Worked Problems: A Minibinder Against an Aminobacterium N-acetyltransferase

Target, an N-acetyltransferase from Aminobacterium (possibly one domain of it): MEKGGAAWPREFIVEDIKNGLSVYMTARWHSRIVGLIVLEKKKNAIMISDLFVSKSHRKRKIASQLLLAAGEFCLNEGYNKLKLHVREDNETARKLYLNFGFRVIKKEEHYYEDFATALLMETKLPFHCS
Binder, the 88-residue starting minibinder: REKKYKFYAPPDDDDGIDTIEPYIDGKLVIKIEAKRDKDGKIKSYKITVYFDDNKKESFELAKIGEKYSSENVKAYIDEDGFIVIIIK

Enzymes of this family move an acetyl group from acetyl-CoA onto an amine. The site centers on a target strand, Val23 to Trp29, whose exposed edge pairs with a binder strand running from Asp18 to Ile24. Around it lie greasy target residues (Met25, Ala27, Ile62, Leu68, Ala69, Phe73), acidic Glu72 and Glu77, and basic Arg28 and Arg60. Structures and outcomes alike are computed, not measured: each verdict reflects how a structure prediction model scores the variant's interface.

Each trial makes its substitutions in the working design, the best so far, which at first is the starting binder.

1. Problem: Which direction does predicted binding move with I17E and E21D together? Solution: Downward, by a large margin; the working design stands. Binder Ile17, in a loop, packs on target Ala27 and Ile62. Binder Glu21, on the pairing strand, bonds with Thr26 through backbone and side chain and forms a salt bridge with Arg28. With both changed, the model finds no dependable placement. A charge at the greasy Ile17 contact is a likely cause, though the trial cannot separate the two.

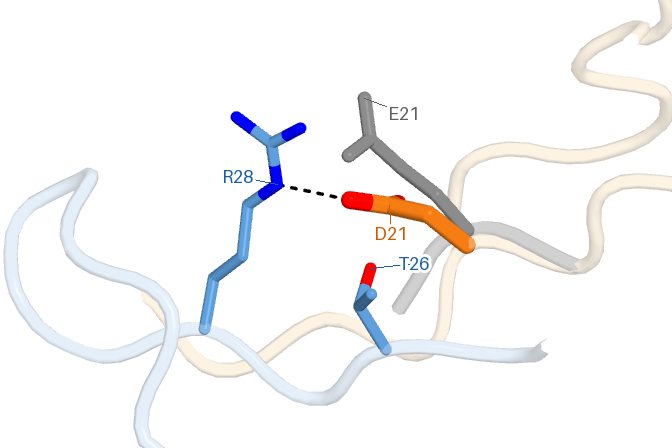
Binder substitution E21D, old side chain gray and new one orange, with target Thr26 and Arg28 in blue. Dashes in these pictures mark polar contacts in a single prediction; the description keeps to bonds found in a majority of the models.

2. Problem: How would you describe the impact of E21R plus G26A on predicted binding? Solution: Strongly negative, most likely; neither is kept. Glu21 holds its salt bridge to target Arg28, while binder Gly26, in a loop, only grazes target Ile17, Ser22 and Tyr24. The variant has no reliable pose. Arginine at 21 would set positive charge against positive charge, which probably hurts.

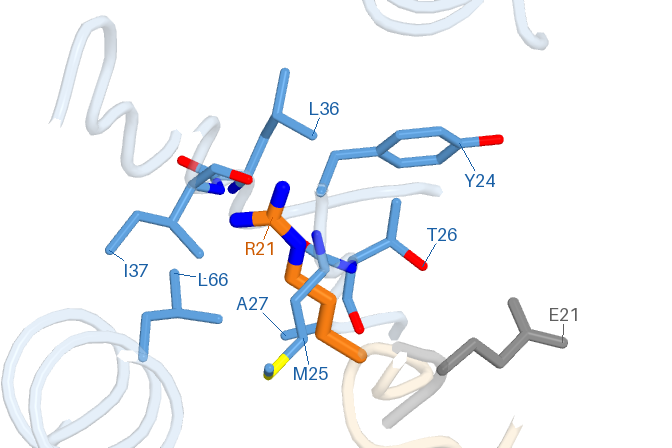
Binder substitution E21R, the variant laid onto the earlier design's pose, near target Thr26 and its neighbors.

3. Problem: With respect to the target, is the variant with Y5I and D18L predicted to bind more tightly than the working design? Solution: No; binding is predicted to be far weaker, and the working design is unchanged. Binder Tyr5 makes only slight contact with target Glu72 and Asn76. Asp18 does more: it pairs with Arg28 through the backbone, packs on Trp29, and its side chain bonds to His30, backbone included. The model cannot place the variant with confidence. Leucine has no polar group to replace those side-chain bonds, a plausible reason for the fall.

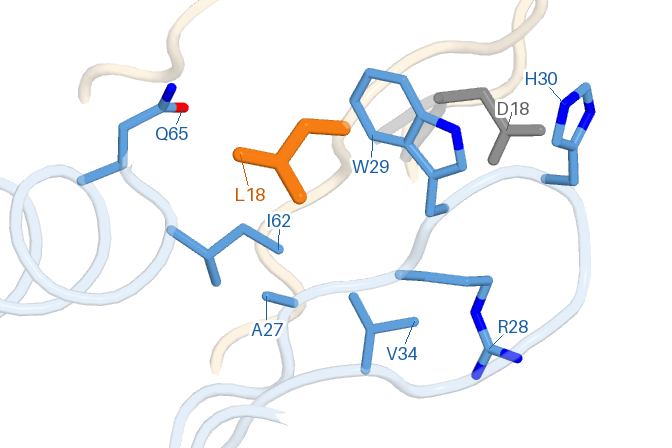
Binder substitution D18L, with target Arg28, Trp29 and His30 among the residues drawn.

4. Problem: Which direction does predicted binding move with I20V and D25M? Solution: Downward, and steeply; both are dropped. Binder Ile20 lightly touches target Thr26 and Gln65, and Asp25 pairs with Ser22, backbone to backbone. No trustworthy pose emerges for the variant. The contacts do not explain so large a loss, since the first change is mild and the second replaces a side chain with no listed bond of its own.

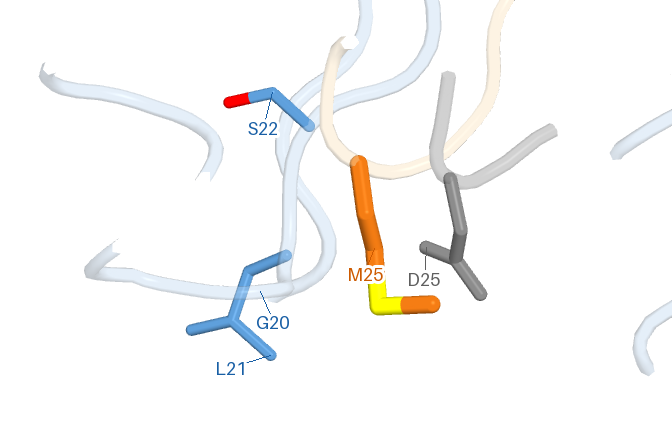
Binder substitution D25M, with target Gly20, Leu21 and Ser22.

5. Problem: How would you describe the impact of Y5H with D18H on predicted binding? Solution: Negative, most likely; the working design remains. Position 18 again starts with aspartate bonded to target His30 and packed on Trp29, and Tyr5 again sits at the margin near Glu72 and Asn76. The model settles on no clear pose. Histidine is polar but lacks aspartate's full negative charge, which may be what this spot needs; the change at 5 could also contribute.

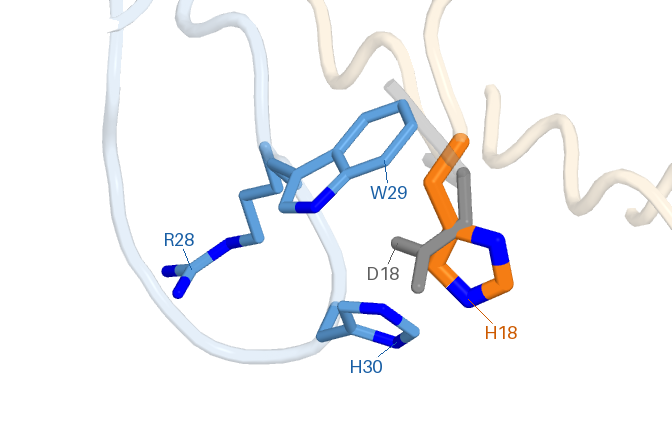
Binder substitution D18H, with target Arg28, Trp29 and His30.

6. Problem: With respect to the target, is the variant with Y8H and K31Q predicted to bind more tightly than the working design? Solution: No, predicted binding is essentially unchanged, and the pair is not adopted. Binder Tyr8 packs on target Lys61 and Gln65, with a side-chain bond to Lys61 and a backbone bond to Gln65. His8 keeps no lasting contact. Position 31 has none before or after. The Tyr8 contacts, at the rim, may therefore add little.

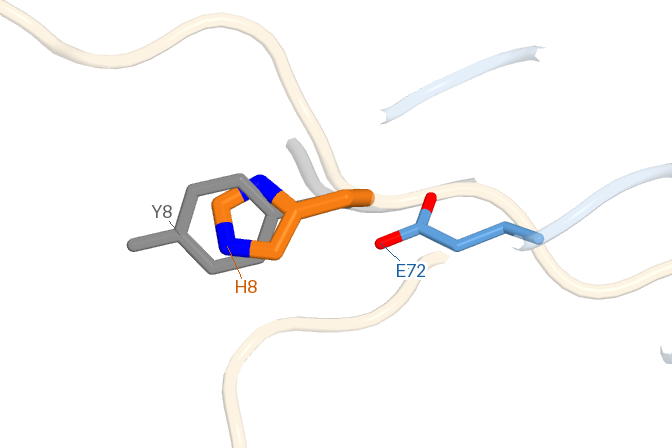
Binder substitution Y8H, the old binder laid onto the new pose, with target Glu72.

7. Problem: Which direction does predicted binding move with K3R and K6Q? Solution: Downward; the working design is kept. Binder Lys6 packs on target Glu72, and Gln6 still does. Lys3 grazes Asn76 and Glu77, whereas Arg3 reaches only Asn76. Tyr8 also loses its side-chain contacts with Lys61. Glutamine cannot offer Glu72 a positive charge, a likely part of the cost.

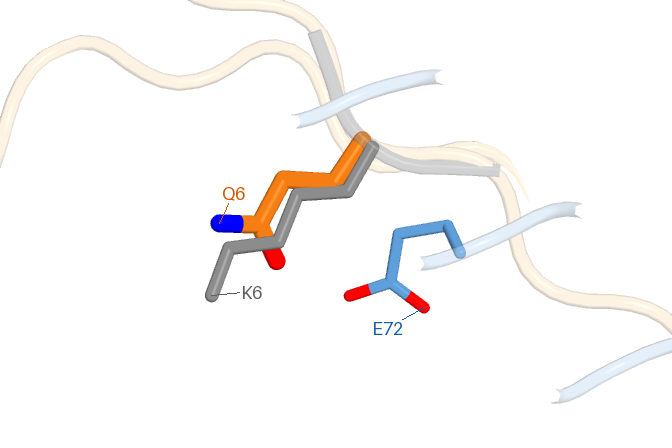
Binder substitution K6Q, with target Glu72.

8. Problem: How would you describe the impact of G16E and E21F on predicted binding? Solution: Strongly negative, most likely; neither is carried forward. Binder Gly16, in a loop, lies close to target Arg28, Trp29 and His57 with little contact. Glu21 has its bonds to Thr26 and salt bridge to Arg28. The variant yields no firm pose. Phenylalanine cannot form that salt bridge, which probably matters, but the trial does not isolate it from G16E.

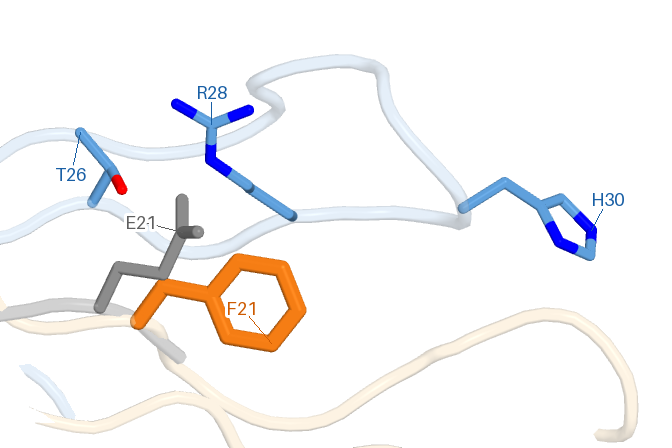
Binder substitution E21F, with target Thr26, Arg28 and His30.

9. Problem: With respect to the target, is the variant with I17V and D25S predicted to bind more tightly than the working design? Solution: No; the prediction is essentially level, and the working design stays. Val17 packs on target Ala27 and Ile62 just as Ile17 did, presumably because it is also greasy. Ser25 gives up the backbone pairing with Ser22 and only brushes Leu21 and Ser22. Tyr8 loses its contacts with Lys61 and its backbone bond to Gln65.

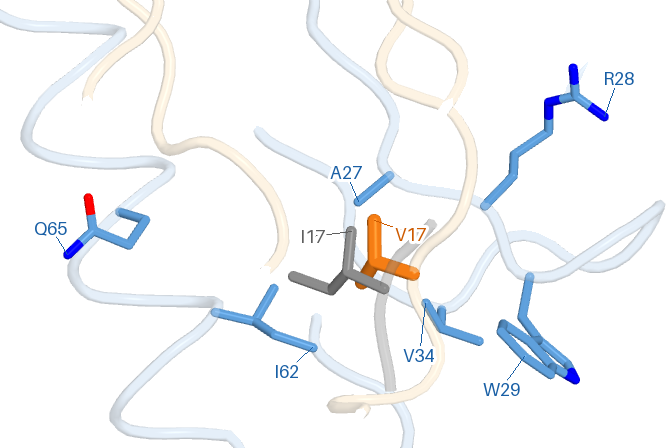
Binder substitution I17V, with target Ala27 and Ile62 among the residues drawn.

10. Problem: Which direction does predicted binding move with G16E and P22I? Solution: Upward; both substitutions enter the working design. Glu16 now packs on target Trp29 and His57, which Gly16 merely grazed. Ile22, on the pairing strand, packs on Met25 as Pro22 did. Tyr8 loses its side-chain contacts with Lys61. A side chain at 16 where there was none may explain the gain, but P22I could share in it.

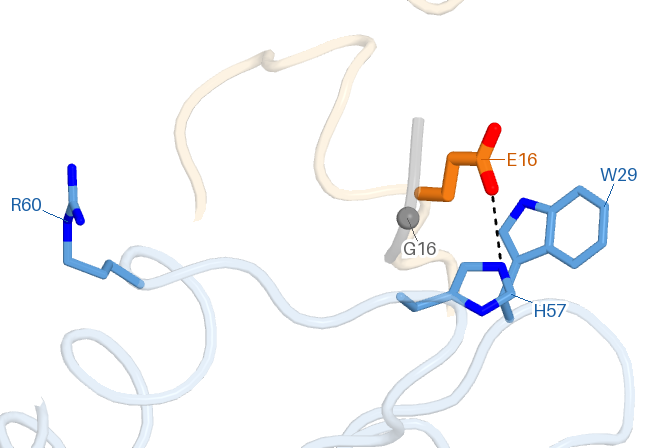
Binder substitution G16E, with target Trp29, His57 and Arg60.

11. Problem: How would you describe the impact of Y5P and E16D on predicted binding? Solution: Strongly negative, most likely; the working design still has Tyr5 and Glu16. Tyr5 lightly touches target Phe73 and Asn76, and Glu16 packs on Trp29 and His57. The variant gets no confident placement. Proline fits poorly inside a strand, so Y5P is a reasonable suspect, though the shorter acid at 16 is not cleared.

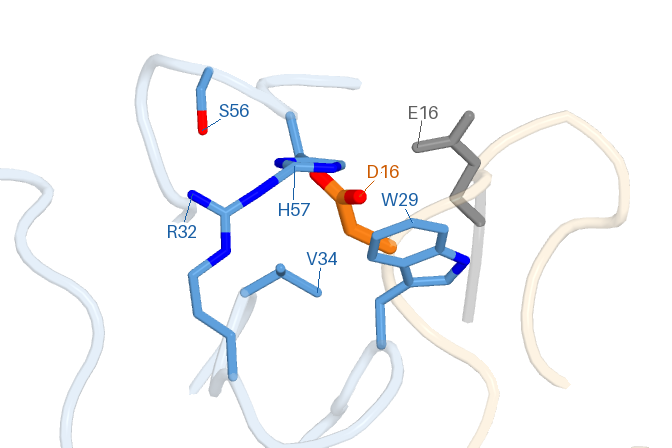
Binder substitution E16D, the variant laid onto the earlier design's pose, with target Trp29 and His57 among the residues drawn.

12. Problem: With respect to the target, is the variant with D15N and E16V predicted to bind more tightly than the working design? Solution: Yes, tighter binding is predicted, and both are adopted. In the binder's loop, Asp15 packs on target Lys59, while Asn15 packs on Trp29. Position 16 trades Trp29 for Arg60 and keeps His57. Elsewhere, Tyr5 now packs on Phe73 and Glu21 on Arg28. The added packing may outweigh the two lost charges; which substitution helps more is unknown.

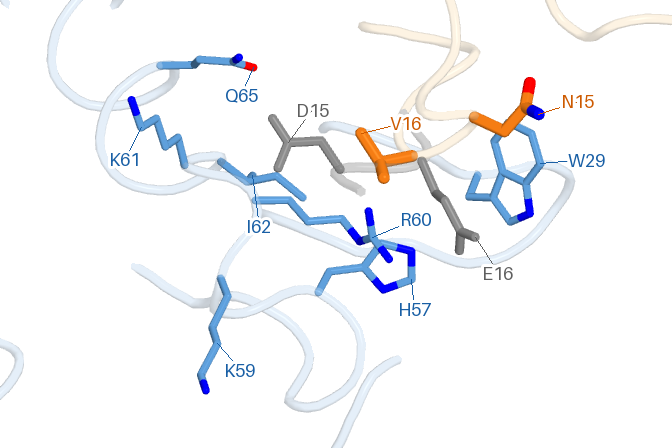
Binder substitutions D15N and E16V, with target Trp29, His57, Lys59 and Arg60 among the residues drawn.

13. Problem: Which direction does predicted binding move with V16E and T19I? Solution: Upward; both join the working design. Glu16 packs on target Trp29, His57 and Arg60, adds a salt bridge with Arg60, and has a backbone bond to His57. Ile19 keeps Thr19's backbone pairing with Arg28 and its packing there. Asn15 gains a bond to Gln65, while Glu21 loses its side-chain bond to Thr26 and Tyr5 its packing on Phe73. Opposite charges at 16 and Arg60 are the likeliest source of the gain, with T19I's share unresolved.

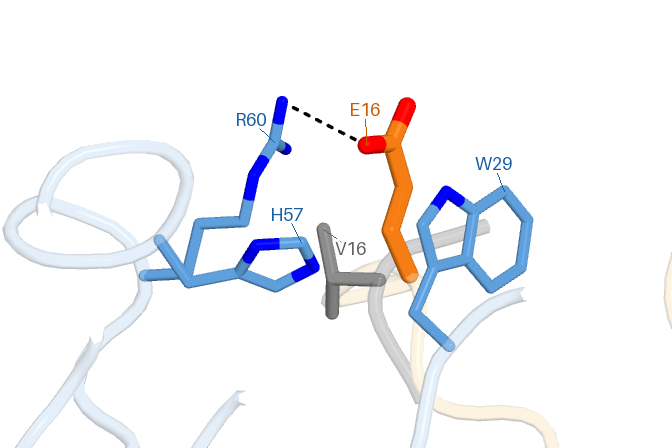
Binder substitution V16E, with target Trp29, His57 and Arg60.

14. Problem: How would you describe the impact of P10Y and D13E on predicted binding? Solution: Negative, most likely; the working design is retained. Both positions sit in a binder loop with no lasting target contact, before or after. The contacts do not explain the drop.

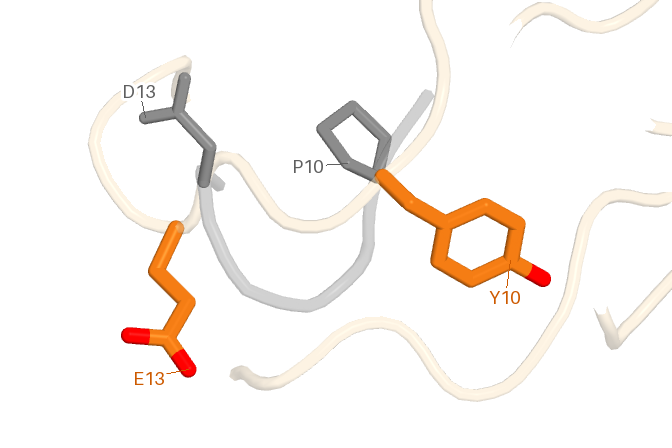
Binder substitutions P10Y and D13E, with no target residue close enough to be drawn.

15. Problem: With respect to the target, is the variant with I22K and K74E predicted to bind more tightly than the working design? Solution: No; much weaker binding is predicted, and neither is kept. Ile22 packs on target Met25, but Lys22 only skims Tyr24 and Met25. Position 74 has no steady contact either way. Phe7 also loses Ala69, Asn15 its bond to Gln65, and Glu16 its backbone bond to His57, though Glu16 gains one to Ser56. A charged side chain probably suits greasy Met25 badly.

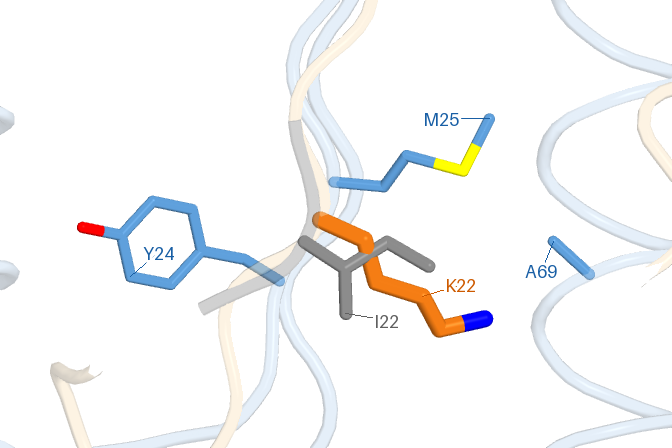
Binder substitution I22K, with target Tyr24, Met25 and Ala69.

16. Problem: Which direction does predicted binding move with Y23A and D25M? Solution: Downward, by a large margin; the working design holds. Tyr23 packs on target Ile17 and Tyr24 and pairs with Tyr24 through the backbone. Ala23 keeps the Tyr24 contacts but loses Ile17, and Met25 loses the backbone pairing with Ser22. The whole pose shifts, costing Asn15's bond to Gln65 and Glu16's contacts with His57. Alanine is probably too small to fill tyrosine's place, though D25M may share the blame.

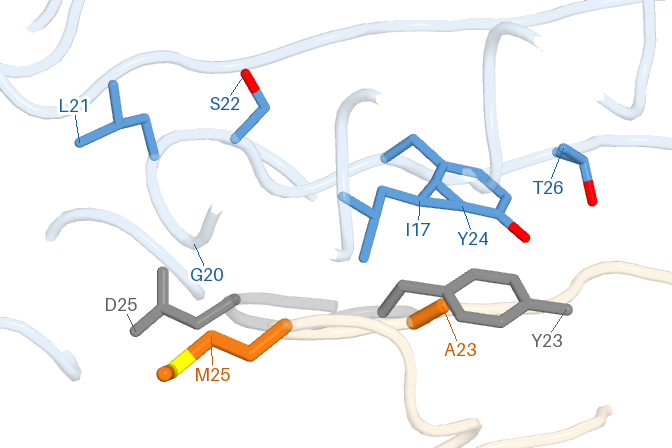
Binder substitutions Y23A and D25M, with target Ile17, Ser22 and Tyr24 among the residues drawn.

17. Problem: How would you describe the impact of Y8T and I22M on predicted binding? Solution: Negative, most likely; neither is adopted. Thr8 still packs on target Gln65, and Met22 still packs on Met25. The losses lie elsewhere: Asn15's bond to Gln65, and Glu16's packing and salt bridge with Arg60. Losing that charge pairing may account for the decline, but the trial does not show which substitution causes it.

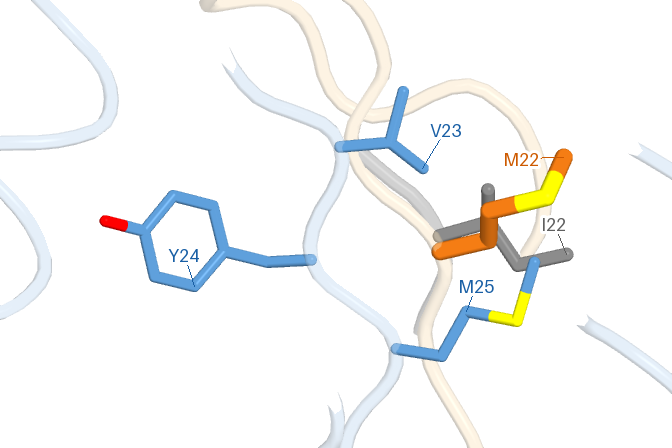
Binder substitution I22M, with target Val23, Tyr24 and Met25.

The best design is therefore the one from trial 13. It differs from the start by D15N, G16E, T19I and P22I, and is predicted to bind far better.

Final binder: REKKYKFYAPPDDDNEIDIIEIYIDGKLVIKIEAKRDKDGKIKSYKITVYFDDNKKESFELAKIGEKYSSENVKAYIDEDGFIVIIIK

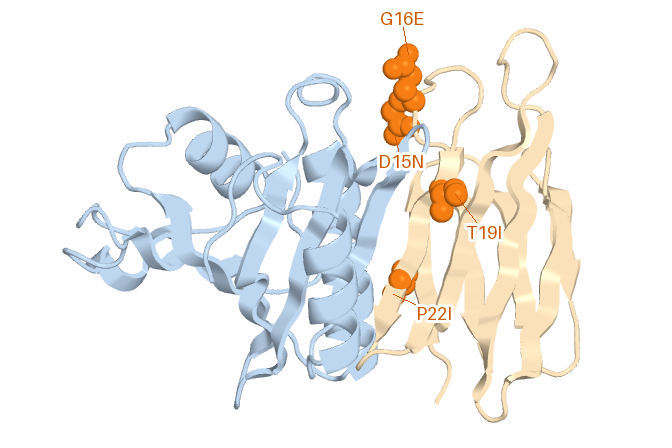
The whole final complex, target pale blue and binder pale orange, with side chains that differ from the start as orange spheres.

What does this target want from a binder? The predictions favor a strand, binder residues 18 to 24, paired along the target's edge. On it, they favor an acid at 18 beside His30 and glutamate at 21 facing Arg28; every replacement tried at either position fares worse, though always alongside another change. Position 22 favors a greasy side chain over Met25, with isoleucine the best supported and lysine a poor prospect. Tyrosine at 23 appears to earn its place against Ile17 and Tyr24.

In the neighboring loop, position 17 should stay greasy against Ala27 and Ile62: valine serves about as well as isoleucine, while glutamate appears in a failed pair. Position 16 favors glutamate, which can reach Trp29, His57 and Arg60, and asparagine at 15 accompanies the gains. Lysine at 6 suits Glu72.

Avoid charge over greasy patches, positive charge facing Arg28, and proline in the strand at position 5. Treat methionine at 25 warily, since both pairs containing it fall sharply. Finally, loop changes far from the target are not automatically safe, as trial 14 shows.